# Editing a nanobody against UPF0235 protein A2359_04885

The target, bacterial UPF0235 protein A2359_04885: MRIYVRVTPRAGKNEVLKISEGEYKVKVTAPPERGRANEKVIELLACHFEVPKSLVKIIAGKTARVKIIDVG

The starting nanobody: QVQLVESGGGLVQAGGSLRLSCAASGRTDNAELMGWFRQAPGKEREFVAVVDVGSGSPDYAHSVKGRFTISRDNAKNTVYLQMNSLKPEDTAVYYCAVILDSDESPFKVYWGQGTQVTVSS

Backbone model:
Amino acid sequence: MRIYVRVTPRAGKNEVLKISEGEYKVKVTAPPERGRANEKVIELLACHFEVPKSLVKIIAGKTARVKIIDVG
Amino acid sequence: QVQLVESGGGLVQAGGSLRLSCAASGRTDNAELMGWFRQAPGKEREFVAVVDVGSGSPDYAHSVKGRFTISRDNAKNTVYLQMNSLKPEDTAVYYCAVILDSDESPFKVYWGQGTQVTVSS
């Protein structure tokens, strides 16, 4: 399953919001530097979709606020 | 609204090359990613390549890395996919995609109509 995710780093809370089918907004409290925000995004999406973190992969946009992510 | 027009598809023999173009028009100022996906018959649409609009940094699917090159002409809002060393498994409809996001423009993925690429053995 491929999804498109807008990430807001340094947010007040961690949150996953479904915008439409396959499109999500993810807020993370973590800073964007050194992949910290990306690690938290993977954790939150794994929890949201009830899958292991190893099945959540950022395939594009690793340094962008908008990411292409495979789940499963 | 964003409109995407793909071109450059066609029939080519294995080992050949094609260059795809995608011209974007409309409200593209907040584009974050531009790139290409493809869909072969009976398969799901798969990622091929994207470029980060701000940094120019590309990302590629493992299956095409080293053979395909994505590039962008900022002045023309056009993204290109140079496809070399084509294989029959590259046969698919290739779709251009643009991903926009800003506080004023809701998060949105726009798709082109697709261009057919057929690689014969």

The site covered target strands carrying Y4, R6, V66 and I68, and a loop from G61 to R65. The nanobody met it with its three binding loops (CDRs) and framework. Numbering is sequential along each chain, and residues belong to the binder unless marked as the target's.

All structures and outcomes here were computed, and none was confirmed by experiment. Each step was made on, and compared with, the best design so far; edits were carried forward only where stated.

## The CDRs over the target's strands

Step 1 combined I99->L and S105->Q in CDR3. I99 lay against target Y4, V66 and I68, while S105 made no lasting contact. The variant was predicted to bind about as well as the start. L99 kept target V66 and I68 but lost Y4, and Q105 found no partner.

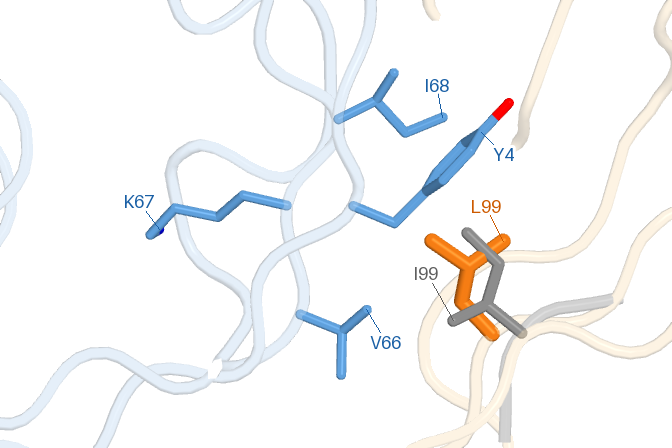
I99->L near target Y4, V66 and I68, with the old side chain gray, the new one orange and target residues blue. Here and below, any dashes link polar atoms that lie close in one sampled model; the text follows the consensus of the predictions, so the two can differ.

Step 2 made D52->S, P106->N and F107->V. D52 grazed target T63 and A64, P106 was free, and F107 rested on target Y4, E23 and V66. Computed affinity seemed essentially unchanged. V107 lost target Y4 but gained a backbone hydrogen bond to E23, perhaps an even trade, and N106 only brushed the surface.

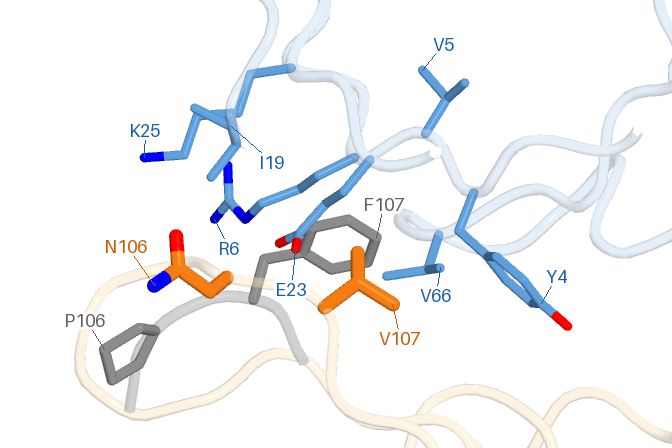
F107->V and P106->N near target Y4, I19, E23 and K25.

Step 3 tried D59->W in CDR2, where the aspartate leaned on target A60. Put simply, the binder was predicted to stick less tightly. It could not be placed reliably, and tryptophan may have been too bulky here.

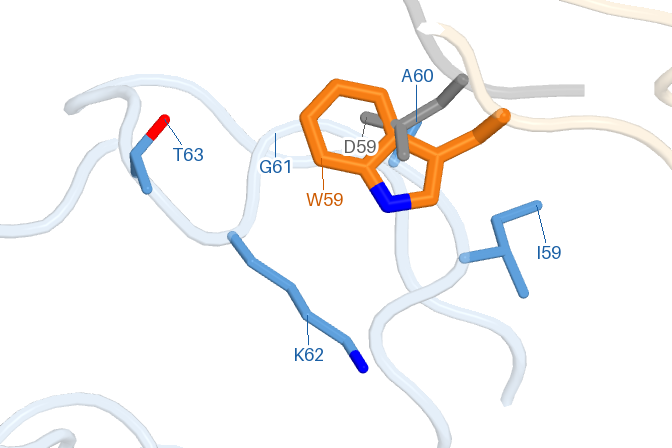
D59->W near target I59, A60 and G61.

Step 4 made F107->K, replacing the ring that met target Y4, E23 and V66. The model suggested that this hindered recognition. No dependable complex emerged; a charge probably suited this partly hydrophobic patch poorly.

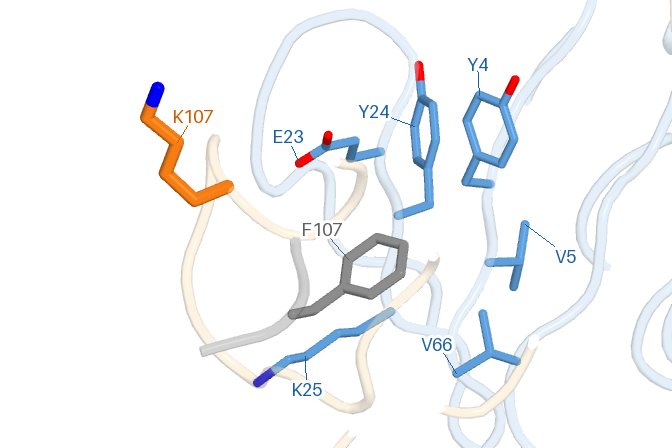
F107->K laid onto the earlier pose, near target Y4, E23 and V66.

Step 5 paired S57->E with E104->D, at positions that held no target residue. The predicted outcome was little change. Neither new residue engaged the target, though nearby packing shifted.

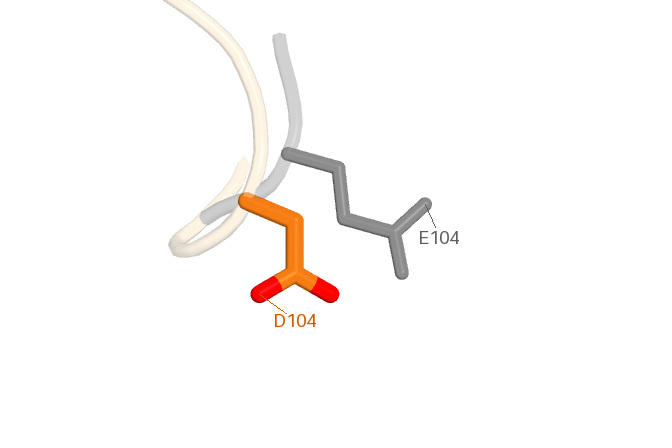
E104->D, with no target residue close enough to draw.

Step 6 tried I99->F against target Y4, V66 and I68. The variant was expected to be about as able to bind. F99 kept those partners, so a ring apparently fitted, but F37 and V109 lost target Y4.

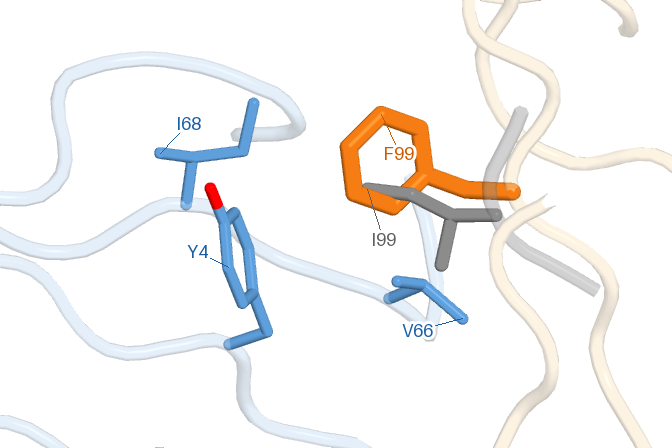
I99->F beside target Y4, V66 and I68.

Step 7 combined I99->K, D101->P and F107->Y. I99 and F107 shared target Y4 and V66, and D101 formed a salt bridge with target R6. Predicted affinity was lower. The binding arrangement became uncertain; burying a lysine or losing the salt bridge could each have contributed.

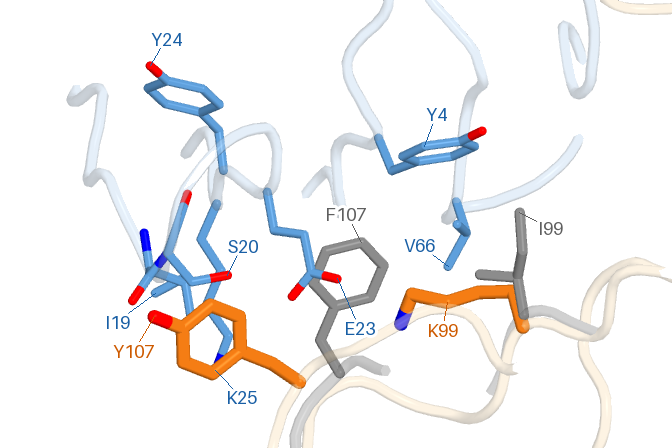
F107->Y and I99->K laid onto the earlier pose, near target Y4, E23 and V66.

## CDR3 along the strands

Step 8 brought together S105->Q, P106->N and F107->V. Of the old residues, only F107 held the target, at Y4, E23 and V66. This binder was predicted to stick far more tightly, and all three edits were kept.

Q105 now lay against target R6 and made a backbone hydrogen bond to K25. N106 met target I19 and also bonded to K25, while V107 added target V5 to its predecessor's partners. Each edit had appeared in step 1 or 2 without benefit, so they probably cooperated, with a smaller side chain and the loss of a rigid proline letting the loop settle.

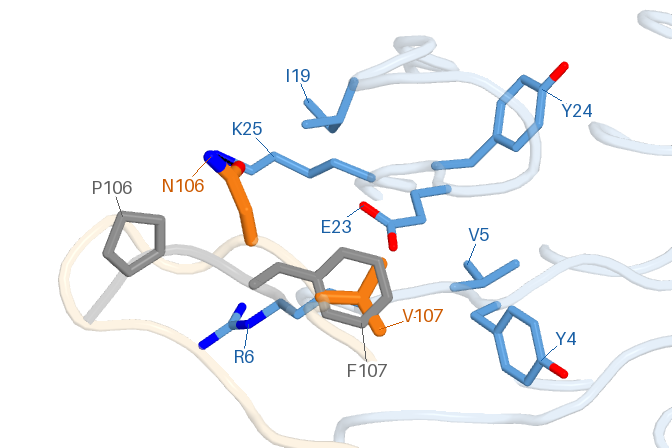
F107->V and P106->N near target Y4, V5, I19 and K25.

Step 9 returned to I99->L, alone, where isoleucine still touched target Y4, V66 and I68. The model suggested greatly enhanced recognition, and the edit was kept. L99 had the same partners, so contacts do not explain the gain. Given step 1, leucine's differently branched shape may have helped only beside the remodelled loop.

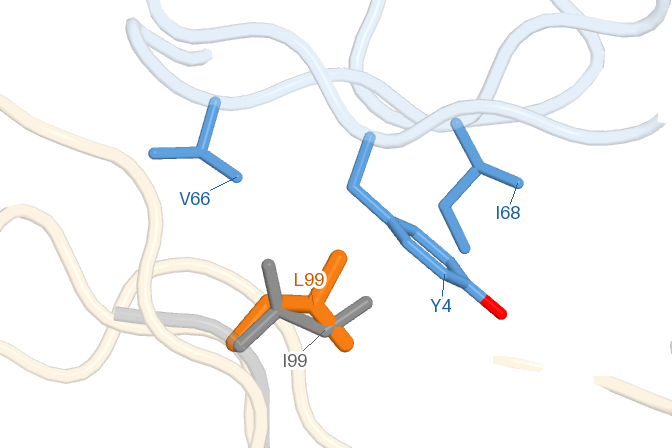
I99->L against target Y4, V66 and I68.

## CDR2 and CDR3 around the target's basic residues

Step 10 made G54->R and S102->T, at positions with no persistent contact. The predicted outcome was an improvement, and both were kept. The reason is unclear: T102 stayed free, and R54 sat near the like charge of target R65. Elsewhere, D59 gained a hydrogen bond to the backbone of target G61, while D52 lost one to T63.

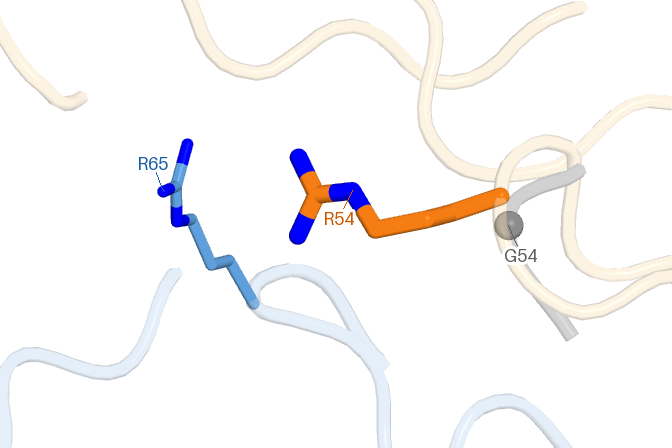
G54->R near target R65.

Step 11 tried S57->E alone, replacing a serine clear of the target. The variant was expected to bind about equally well. Glutamate also stayed clear, as in step 5.

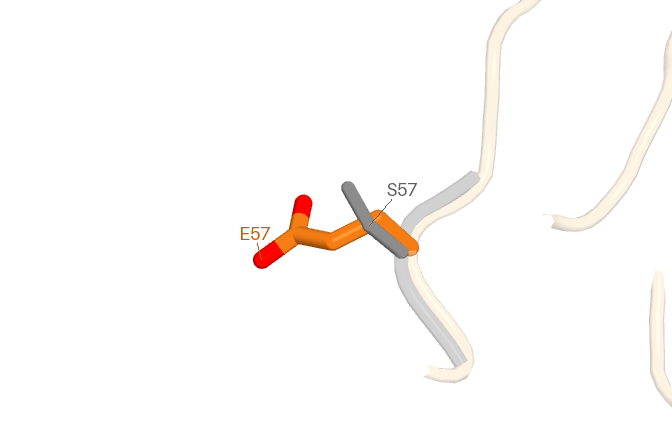
S57->E, with no target residue within drawing range.

Step 12 combined R54->Y, D101->E and N106->W. R54 neighboured target R65, D101 formed salt bridges with target R6 and R65, and N106 met target I19 and K25. Computed affinity was far lower. Y54 was free and E101 kept the salt bridges, but W106 retained only target I19. E104 and Q105 also lost their backbone bonds to target K25, so unfastening this stretch was a plausible cause.

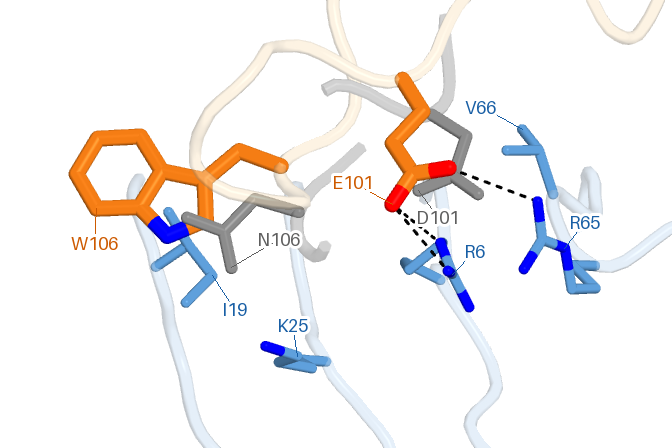
D101->E and N106->W near target R6, I19, K25 and R65.

Step 13 made L100->F, D101->N and V107->P. L100 skimmed target V66, D101 paired with target R6 and R65, and V107 nestled among target Y4, V5, R6, E23 and V66. The binder was predicted to stick far less tightly. F100 still skimmed, neutral N101 touched the target without salt bridges, and P107 lost its hold altogether. Either loss could have mattered.

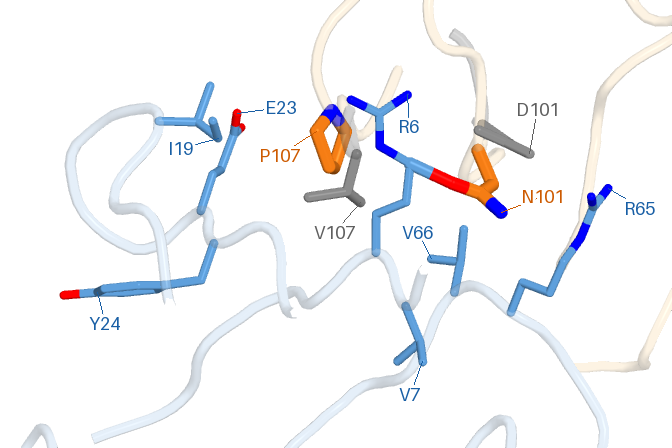
D101->N and V107->P near target R6, E23, R65 and V66.

Step 14 tried V53->T, at a CDR2 position off the interface. The model suggested little effect on recognition. The similarly sized threonine likewise found no partner.

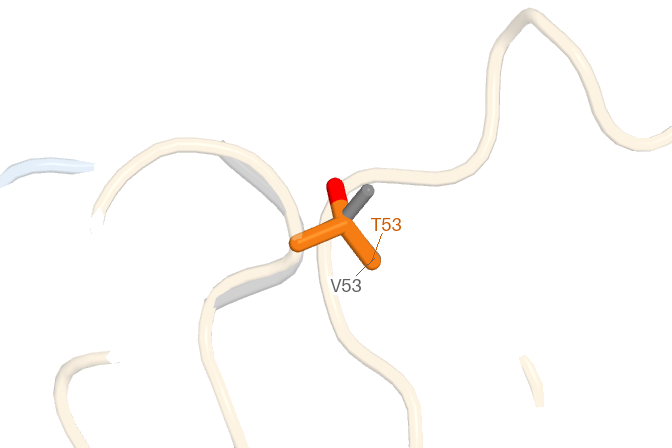
V53->T, with no target residue near enough to show.

## The flanks of the interface

Step 15 paired D52->W with V109->K. D52 lightly touched target T63 and A64, and V109 rested on target Y4. The predicted outcome was a large loss. No trustworthy arrangement was found; crowding at the target's loop and a charge beside its tyrosine were both possible causes.

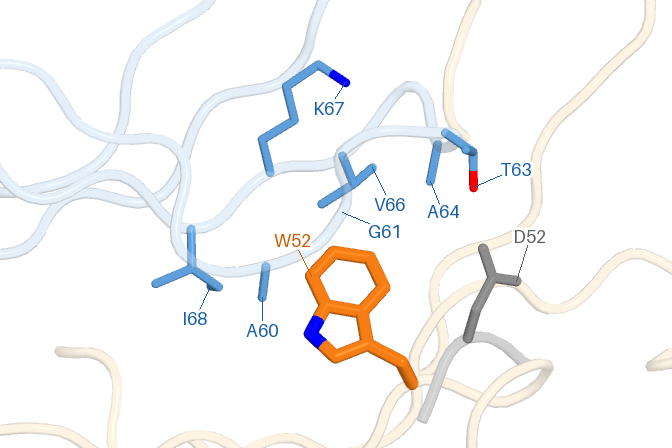
D52->W near target T63, A64 and V66.

Step 16 combined R54->F, D59->G and N106->M. R54 lay near target R65, D59 held target A60 and G61, and N106 held target I19 and K25. The variant was expected to be much less able to bind. F54 was free, G59 lost the bond to target G61, and M106 kept I19 without bonding to K25. As in step 12, lost polar anchoring may have mattered, though both steps also removed R54.

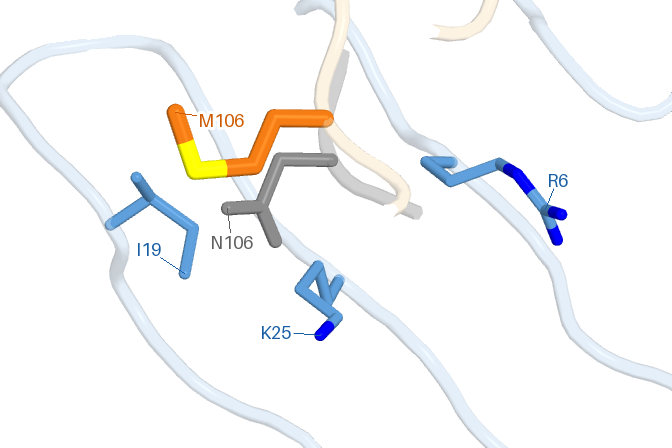
N106->M near target R6, I19 and K25.

Step 17 made E104->G and V109->R. E104 bonded through its backbone to target K25, and V109 touched target Y4. Predicted affinity fell sharply. Both contacts survived, but F37, V50 and Q105 lost packing against target Y4, I68 and R6, respectively. Glycine may have loosened the loop, or arginine may have disturbed its hydrophobic neighbours.

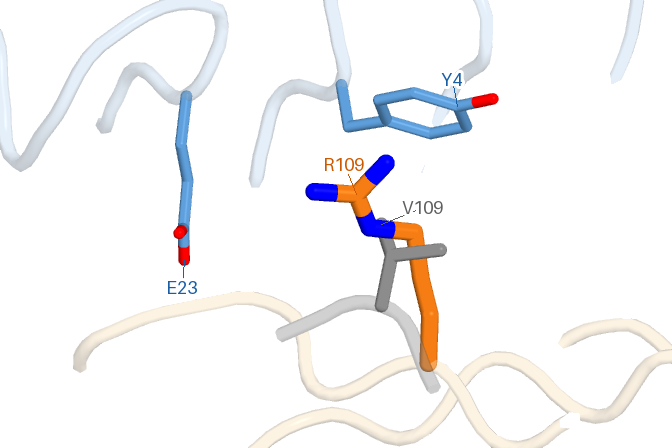
V109->R near target Y4 and E23.

Step 18 tried N30->I in CDR1, where asparagine had no regular partner. The binder was predicted to stick much as before. I30 stayed unengaged, although E32 lost its hydrogen bond to the backbone of target R65.

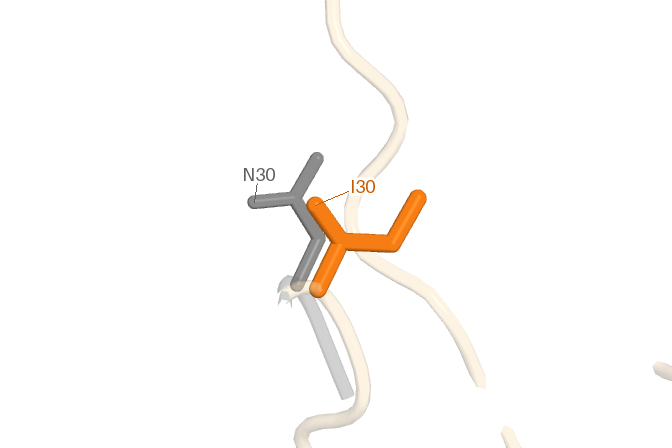
N30->I, with no target residue close enough to appear.

## What the target wants

The best design overall came from step 10, carrying G54->R, I99->L, S102->T, S105->Q, P106->N and F107->V. It had a confidently modelled interface and was predicted to bind far better than the start.

Its sequence: QVQLVESGGGLVQAGGSLRLSCAASGRTDNAELMGWFRQAPGKEREFVAVVDVRSGSPDYAHSVKGRFTISRDNAKNTVYLQMNSLKPEDTAVYYCAVLLDTDEQNVKVYWGQGTQVTVSS

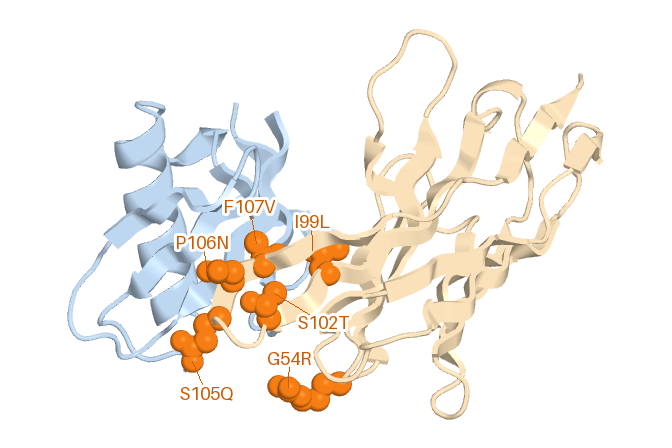
The final complex, with the target pale blue, the binder pale orange and side chains that differ from the start as orange spheres.

The predictions favor hydrophobic cover for target Y4, V66 and I68: leucine at 99 and valine at 107 and 109, supported by L33, F37, F47, V50 and W111. Beside that patch they favor polar anchors, with D101 facing target R6 and R65, E104, Q105 and N106 fastening target K25, and D59 bonding to target G61. Q105, N106 and V107 are best taken together, as are R54 and T102, whose separate contributions remain unknown. Positions 30, 53 and 57 tolerated the edits tried.

The predictions argue against lysine at 107 and tryptophan at 59. Less certainly, because these edits came in groups, they discourage positive charge at 99 or 109, tryptophan at 52, large hydrophobic residues at 106, proline at 107, and removing the acid at 101.